Designing a minibinder for a PPOX class F420-dependent oxidoreductase

Our target is a TIGR03668 family PPOX class F420-dependent oxidoreductase from Actinomycetota, possibly one domain of the full protein.

Target sequence: MSLARQARIGRLGTRSASGGIDLVPFVFAALDGPGPLGRLVCAVDHKPKRHGRLRRLDNVAAHPEVTVLVDHYEEEWDRLWWVRLRGTGRQAMGDAERAEAIAALVAKYGQYRERPPVGAVLVIELTAVRGWSA

We begin with this 76-residue minibinder: MTREERVREFLEALQKRRPDLGPEEVDELEAALRSGVDFYLDDDGGFFFEVEAGQSITSLAAALLFDAIFGRFRRR

Backbone model:
Amino acid sequence: MSLARQARIGRLGTRSASGGIDLVPFVFAALDGPGPLGRLVCAVDHKPKRHGRLRRLDNVAAHPEVTVLVDHYEEEWDRLWWVRLRGTGRQAMGDAERAEAIAALVAKYGQYRERPPVGAVLVIELTAVRGWSA
Amino acid sequence: MTREERVREFLEALQKRRPDLGPEEVDELEAALRSGVDFYLDDDGGFFFEVEAGQSITSLAAALLFDAIFGRFRRR
């Protein structure tokens, strides 16, 4: 989890209404608990380019199982790694969880410190983690 | 190979790549690997593992397994 926690960008896969997979880059923070593998959290923009952002929330509401890939590429291929995280997505429950998520995002990203997120917060309760490293 | 033999092989490879692991960390890793975590070494010596929330493994043990494998790749 340390390398995955520190990674700056991941790829979030959600099931689209059309039956395919929507796969988008996203930024995230890791939180401990309540389950043994913890949570990933990310902010969802509330305006004005809402279709992609709202689609992510709609996808999760209809099909809460999501997949996250975090990976590392460099030219020295014996240093490659990836981590695949599976979980169930939902919006943050209540003001306390939302505040916890915002604090973690603000701590990790300077851009959020300057302009804290004001929209929804997606929480991914992790259910499985698969890793590989060369 | 038996699970015990696979655990031994995986840990020996991991300790070779992470000689800084202390005995308490090795004990916790061994417990995690014996608990039903899915793991193996590939033919090129790469490390695979998978942890599921329904397994009897703690958040600490999962975090330690990640650090043991991925921490090597952050060497100075």
């Amino acid at each position: 989890m340390s390398l995955a926690r520190q990674a700056r960008i991941g790829r979030l896969g959600t099931r689209s209404a059309s039956g395919g997979i929507d796969l988008v880059p996203f930024v995230f923070a890791a939180l401990d608990g309540p389950g043994p593998l913890g949570r990933l959290v990310c902010a969802v923009d509330h305006k004005p380019k809402r279709h992609g952002r709202l689609r992510r929330l709609d996808n999760v509401a209809a099909h809460p199982e999501v997949t996250v890939l975090v990976d590392h590429y460099e030219e020295e291929w014996d240093r490659l790694w990836w981590v695949r995280l599976r979980g169930t997505g939902r919006q943050a429950m209540g003001d306390a969880e939302r505040a916890e998520a915002i604090a973690a995002l603000v701590a990790k990203y300077g851009q959020y410190r300057e302009r804290p997120p004001v929209g929804a917060v997606l929480v991914i309760e992790l259910t499985a983690v698969r890793g590989w490293s060369a | 190979m038996t699970r015990e033999e696979r655990v031994r092989e995986f840990l020996e490879a991991l300790q070779k790549r992470r000689p800084d692991l202390g005995p308490e960390e090795v004990d916790e890793l061994e417990a995690a690997l014996r608990s039903g975590v899915d793991f193996y070494l590939d033919d090129d010596g790469g490390f695979f593992f998978e942890v599921e929330a329904g397994q009897s493994i703690t958040s600490l043990a999962a975090a330690l397994l990640f650090d043991a494998i991925f921490g090597r790749f952050r060497r100075r």

The site on the target takes in the C-terminal strand, Leu126 to Ser133, the N-terminus, the loop at Pro36 and Leu37, and the stretch from Asp78 to Arg84. Every structure and outcome here is computed, and only experiments could confirm them. Each variant edits the binder and is compared with the reference, our best design so far. The first reference is the starting design, which the model cannot place reliably on the target.

Variant 1. Phe49→Leu gives a predicted gain and becomes the reference. The binder now has a defined position, with Leu49, in its second strand, forming a backbone hydrogen bond to target Gly131. Phenylalanine has the same backbone, so the benefit is probably indirect: the smaller hydrophobic side chain may help the strand settle against the target.

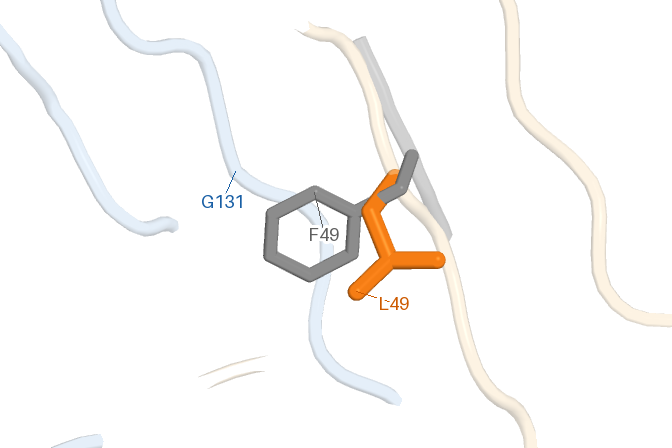
Phe49→Leu beside target Gly131, with the old side chain gray, the new one orange and target residues blue. The close-ups each come from a single predicted structure, whose polar contacts are dashed; the text follows the consensus of the predictions, so the two can differ.

Variant 2. Thr58→Val/Phe70→Leu comes out behind in the prediction and is dropped. In the reference, loop residue Thr58 has no lasting target contact, while Phe70, in the third helix, lies against target Trp81, Val83 and Gly131 to Ser133. The variant has no reliable placement, and we cannot tell which edit is responsible.

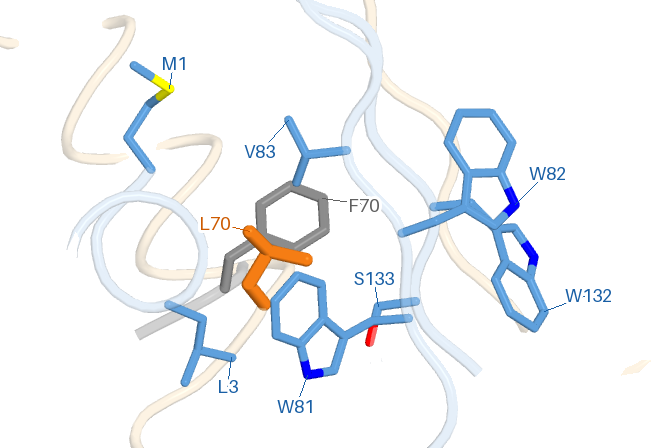
Phe70→Leu near target Leu3, Trp81, Val83 and Trp132.

Variant 3. With Arg17→Ser/Phe48→Trp/Phe66→Asn, we get a large predicted loss. Arg17, in the first helix, had hydrogen-bonded to target Ser133 and Ala134. Phe48 had rested on target Trp82 and Trp132, and Phe66 on target Met1 and Val129. The model no longer settles on a complex, plausibly because polar and hydrophobic contacts are disturbed together.

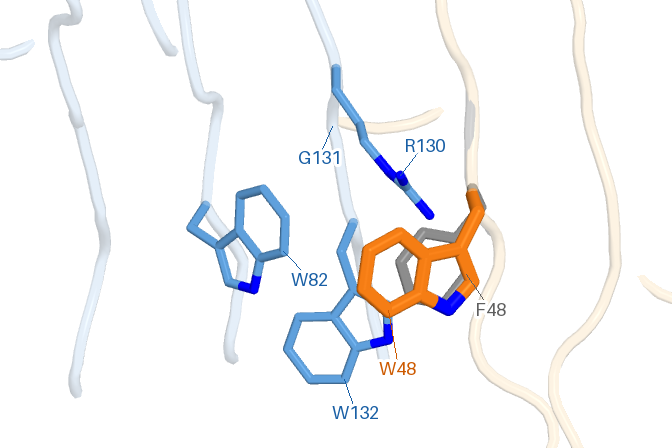
Phe48→Trp near target Trp82, Arg130 and Trp132.

Variant 4. Val37→Pro/Phe70→Leu comes out ahead in the prediction, and we keep both edits. Leu70 covers less of the target than phenylalanine did, sitting against Leu3 and Trp81, while binder Phe48 and Phe66 pick up target Arg130 and Gly131. Position 37 has no steady contact either way, though proline may stiffen its loop. Leu70 also appeared in variant 2, so its companion edit evidently matters.

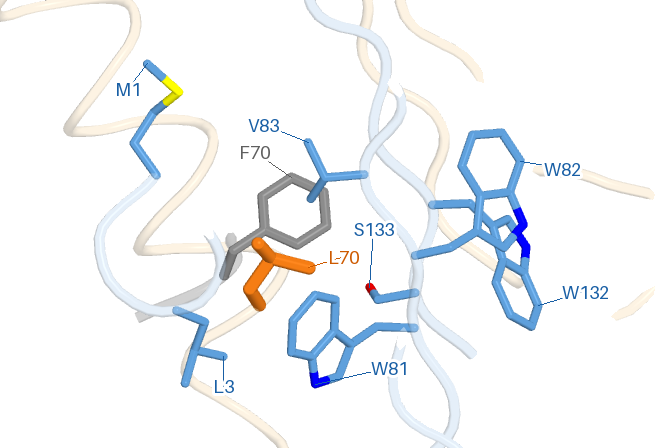
Phe70→Leu among target Leu3, Trp81, Val83 and Trp132.

Variant 5. Asp42→Trp/Glu50→Trp falls far behind in the prediction. Asp42, in the first strand, had hydrogen-bonded to target Trp132, and Glu50, in the second, had formed salt bridges with target Arg84 and Arg130. Bulky neutral rings cannot replace those carboxylates, which may be why no dependable complex emerges.

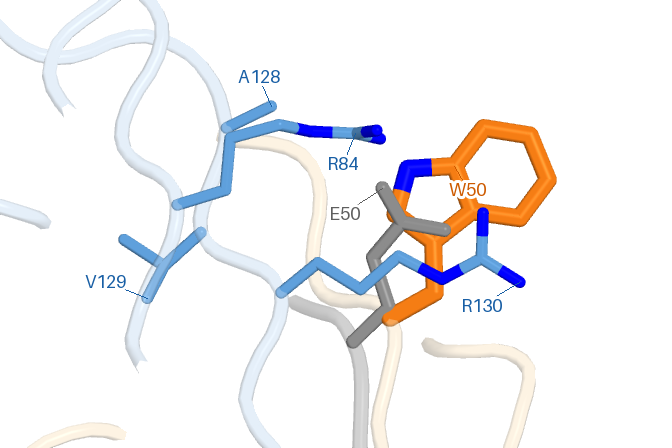
Glu50→Trp near target Arg84 and Arg130.

Variant 6. For Leu49→Ala/Glu50→Arg/Glu52→Gln, the result is a predicted loss, so the reference stays. Ala49 keeps the backbone bond to target Gly131, and position 52 still only grazes the target. Arg50, however, trades the salt bridges for a positive charge beside target Arg130, which also loses its hydrogen bond from binder Tyr40. Repulsion is a likely contributor, though it is not tested alone.

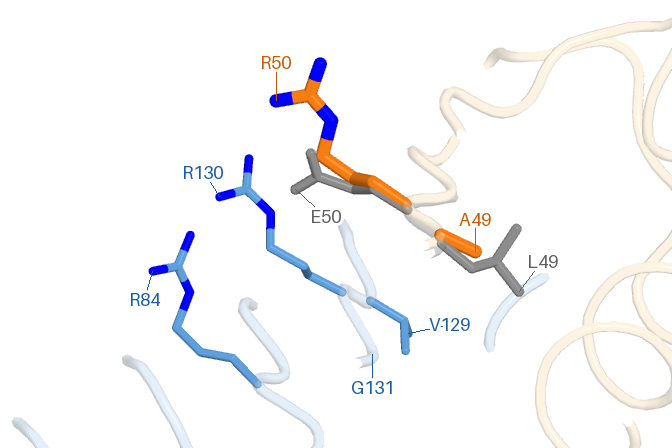
Glu50→Arg and Leu49→Ala near target Arg84, Arg130 and Gly131.

Variant 7. Ala62→Val brings a predicted gain and is carried forward. Alanine at this third-helix position had no steady target contact, whereas valine reaches target Leu37. Binder contacts around target Pro36 also rearrange, with Ala53 letting go and Ser59 exchanging a hydrogen bond for packing. The added methyl groups probably fill a small hydrophobic gap.

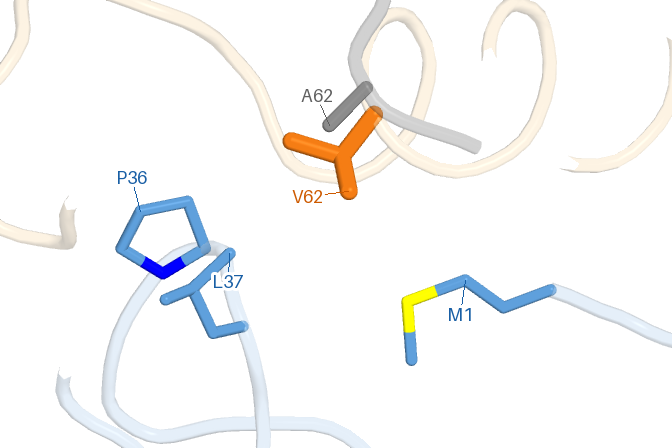
Ala62→Val near target Met1, Pro36 and Leu37.

Variant 8. The prediction puts Phe48→Asn/Ala63→Glu ahead, making it the reference. Position 48 gives up its aromatic contact with target Trp82, Arg130 and Trp132 for a hydrogen bond to Arg130. In the third helix, Ala63 had only brushed target Met1; Glu63 lies against it and forms a salt bridge with target Arg5. Both new side chains suit arginine partners, and we cannot divide the credit.

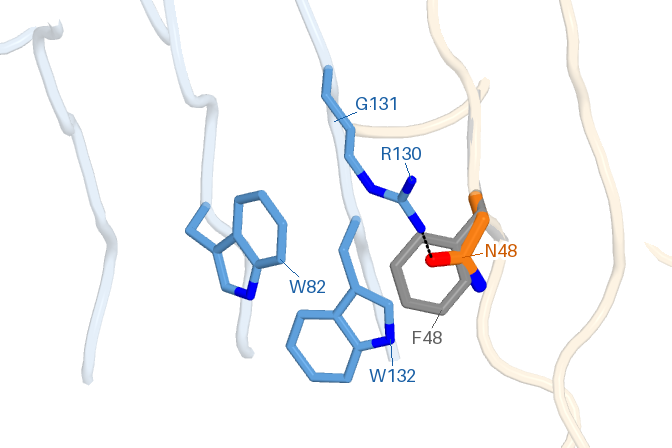
Phe48→Asn near target Trp82, Arg130 and Trp132.

Variant 9. Glu50→Tyr/Gly71→Trp/Arg72→Gln is a predicted loss and is set aside. Tyr50 rests on target Ala128 and Arg130 but forms no salt bridge. In the loop after the third helix, Trp71 hardly meets target Leu3, much like glycine, and Gln72 loses arginine's hydrogen bonds to the backbone of target Asp78, Leu80 and Ala134. Binder Tyr40 and Asn48 also release target Arg130. Extra bulk apparently does not compensate for these polar contacts.

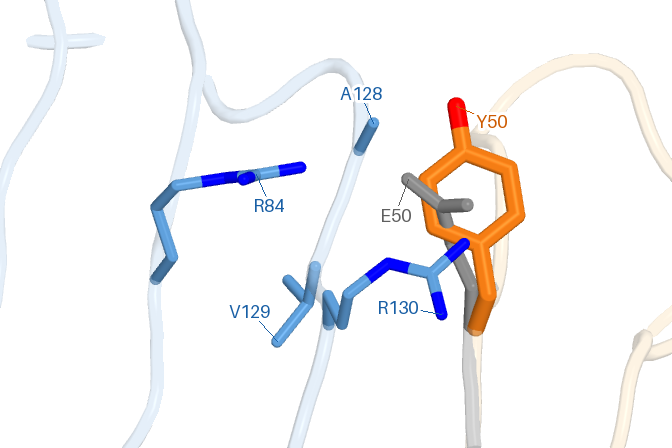
Glu50→Tyr near target Arg84, Ala128 and Arg130.

Variant 10. A large predicted loss follows Leu49→Ser/Val51→Ile/Glu52→Asp. All three sit in the second strand, where Leu49 and Val51 had paired with the backbone of target Gly131 and Val129, and Val51 had touched target Leu37. The binder's position becomes uncertain. Serine removes a hydrophobic side chain and aspartate is a poor strand former, so the strand itself may suffer.

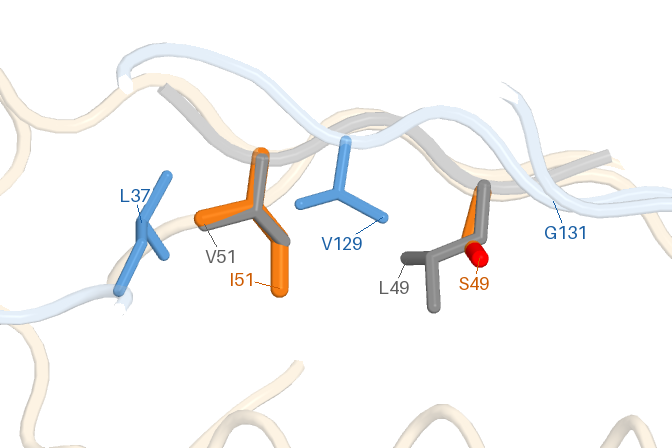
Val51→Ile and Leu49→Ser near target Leu37, Val129 and Gly131.

Variant 11. Leu49→Lys/Val51→Ala/Gly71→Phe ends up far behind in the prediction. The same strand now carries a charge at 49 and a shorter side chain where Val51 met target Leu37, while Phe71 replaces a glycine that only skimmed target Leu3. Without a trustworthy complex, we cannot separate these effects here.

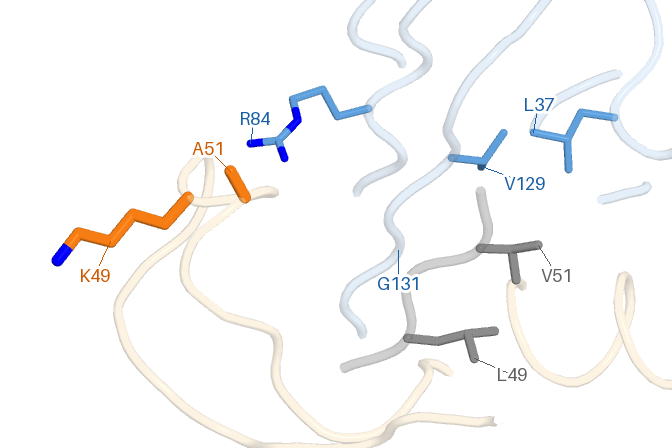
Val51→Ala and Leu49→Lys, overlaid on the reference, near target Leu37, Val129 and Gly131.

Variant 12. Leu49→Lys/Arg72→Ile produces a large predicted loss, again with no clear placement. Isoleucine cannot offer the side-chain hydrogen bonds that Arg72 made to target Asp78, Leu80 and Ala134. Yet this variant shares Lys49 with the previous one, so we should hesitate to blame position 72.

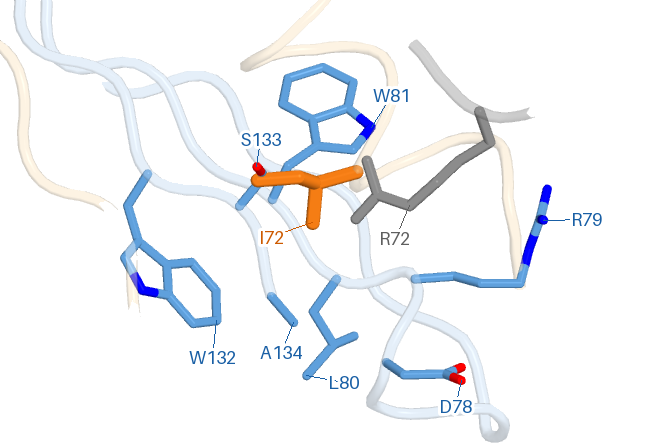
Arg72→Ile, overlaid on the reference, near target Asp78, Arg79, Leu80 and Ala134.

Variant 13. Glu52→Lys/Gly54→Asp/Ser59→Ala comes out ahead in the prediction, and all three edits enter the reference. Lys52 grazes target Leu37, Thr127 and Ala128 just as glutamate did, and loop position 54 still has no steady contact. Ala59 sits against target Pro36, as serine did. The contacts do not explain the gain, although alanine may favor the third helix.

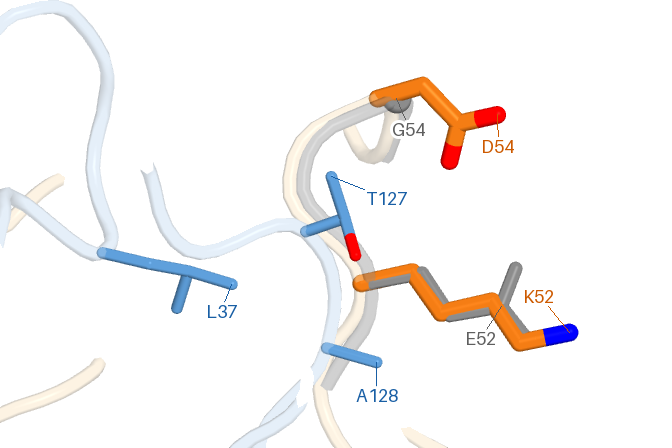
Glu52→Lys and Gly54→Asp near target Leu37, Thr127 and Ala128.

Variant 14. Lys16→Arg/Ile57→Val leaves the prediction about level, and we keep the reference. Position 16, in the first helix, has no steady target contact with either side chain. Shortening loop residue 57 loosens its contact with target Pro36, which suggests some tolerance there.

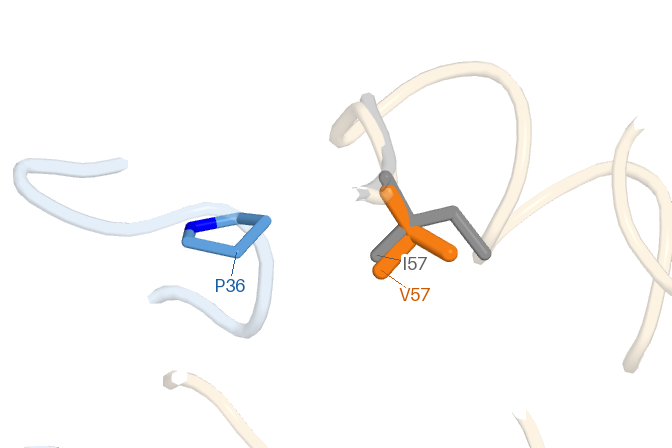
Ile57→Val beside target Pro36.

Variant 15. Arg17→Gln/Ala59→Leu shows a large predicted loss. Gln17 lacks arginine's hydrogen bonds to target Ser133 and Ala134, and Leu59 meets target Asp32 instead of Pro36. Binder Val51, Ile57 and Glu63 lose their packing, and Glu63 now lies near the like charge of target Asp32. Leucine may push the helix aside, but the missing arginine could matter as much.

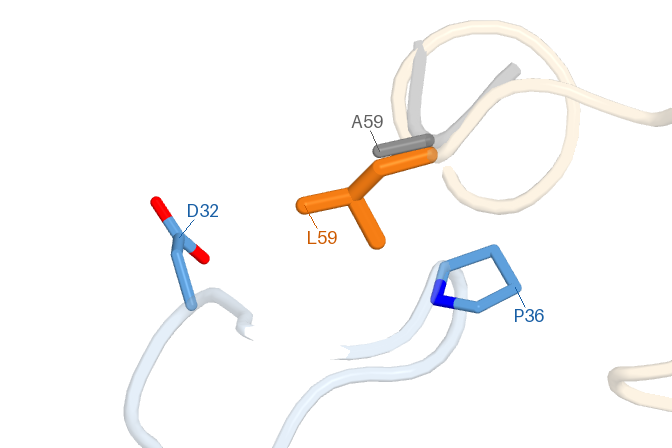
Ala59→Leu near target Asp32 and Pro36.

Variant 16. Gly71→Ser makes essentially no difference to the prediction and is not kept. Like glycine, serine only brushes target Leu3, so this loop position seems to contribute little directly.

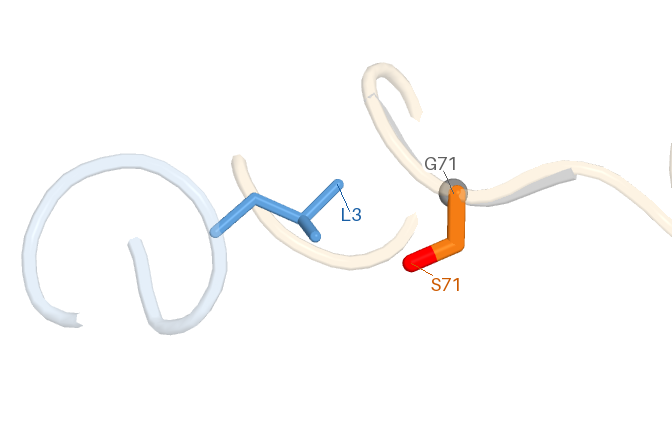
Gly71→Ser beside target Leu3.

Variant 17. With Ala53→Lys, the prediction is about even, and the reference stands. Either residue, just past the second strand, touches target Leu37 and Thr127 and makes a backbone hydrogen bond to Thr127. The longer, charged side chain appears to fit without adding anything.

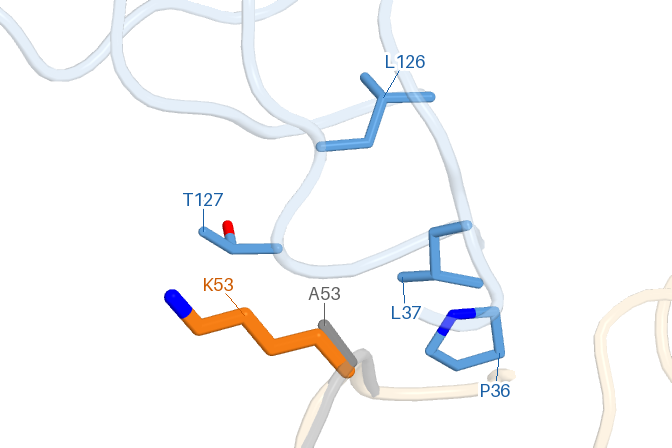
Ala53→Lys near target Pro36, Leu37 and Thr127.

Variant 18. Asn48→Phe/Asp54→Ser/Leu70→Phe comes out behind in the prediction. Ser54 has no steady contact, and the restored phenylalanines touch more of the target, including Trp132. But the hydrogen bond from position 48 to target Arg130 disappears, as do those from binder Asp67 to the backbone of target Met1 and Ser2. Broader aromatic contact seems to come at the expense of polar fit.

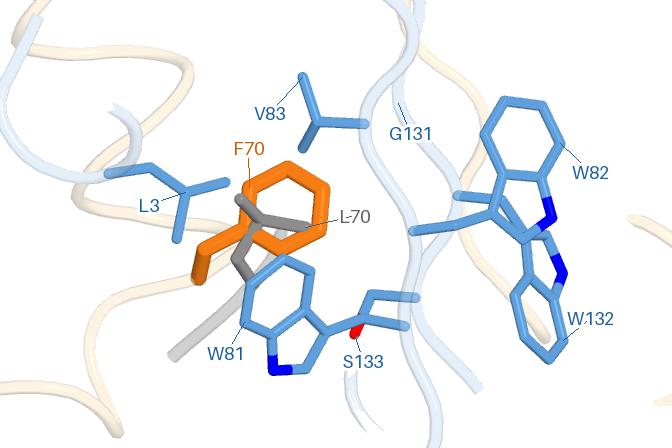
Leu70→Phe near target Leu3, Trp81, Val83 and Trp132.

Variant 19. Leu49→Lys gives a large predicted loss. Where leucine paired with the backbone of target Gly131, the model can no longer place the binder with confidence. This edit alone could therefore account for variants 11 and 12. Since alanine kept the pairing, while phenylalanine, serine and lysine appear only in unplaced designs, the position probably prefers a nonaromatic hydrophobic side chain, perhaps to support the binder's own fold.

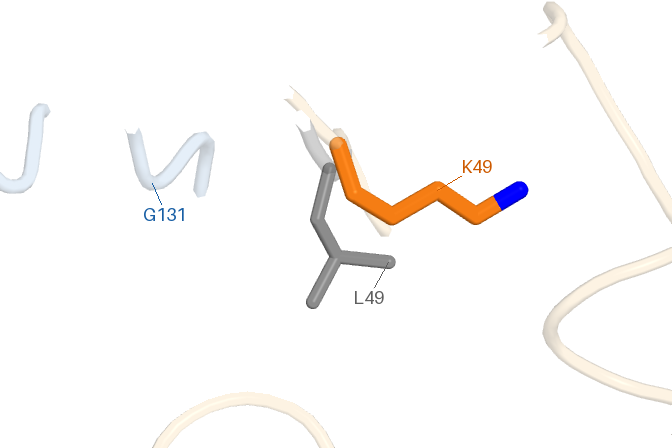
Leu49→Lys beside target Gly131.

Our best design is variant 13, which accumulates Val37→Pro/Phe48→Asn/Phe49→Leu/Glu52→Lys/Gly54→Asp/Ser59→Ala/Ala62→Val/Ala63→Glu/Phe70→Leu. It comes out far ahead of the start in the prediction, with a confidently modelled interface.

Final sequence: MTREERVREFLEALQKRRPDLGPEEVDELEAALRSGPDFYLDDDGGFNLEVKADQSITALAVELLFDAILGRFRRR

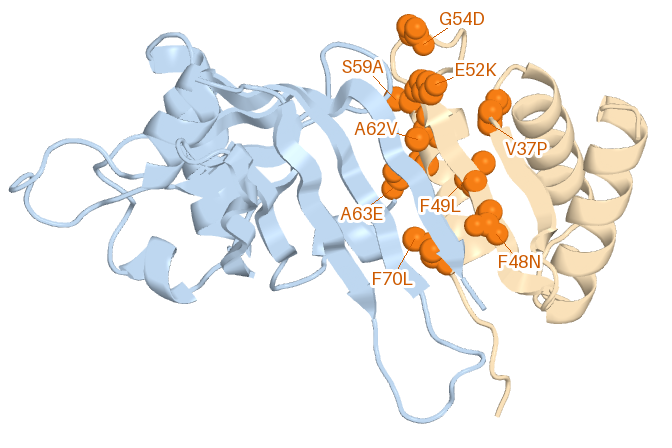
The final complex, with the target pale blue, the binder pale orange and side chains changed from the start as orange spheres.

So what does this target want? The predictions favor a binder that pairs with its C-terminal strand, through backbone bonds from binder positions 47, 49, 51 and 53 to target Ser133, Gly131, Val129 and Thr127. Leucine is the favored side chain at 49. Alongside, the third helix supplies hydrophobic contact: a small residue at 59 against target Pro36, valine at 62 against target Leu37, phenylalanine at 66 over target Met1 and Val129, and leucine at 70 against target Leu3, Trp81 and Val83.

Around that core, the predictions favor acids and hydrogen-bond acceptors facing the target's arginines: binder Glu50 at Arg84, Glu63 at Arg5, and Tyr40 and Asn48 at Arg130. Binder Asp42 bonds to target Trp132 and Asp67 to the target's N-terminus, while binder Arg17 and Arg72 hold the region around its C-terminus.

The clearest thing to avoid is lysine at binder position 49. On the weaker evidence of combined edits, the predictions also disfavor positive or aromatic residues at 50, bulk at 59, restoring phenylalanine at both 48 and 70, and removing Arg17, Asp42 or Arg72.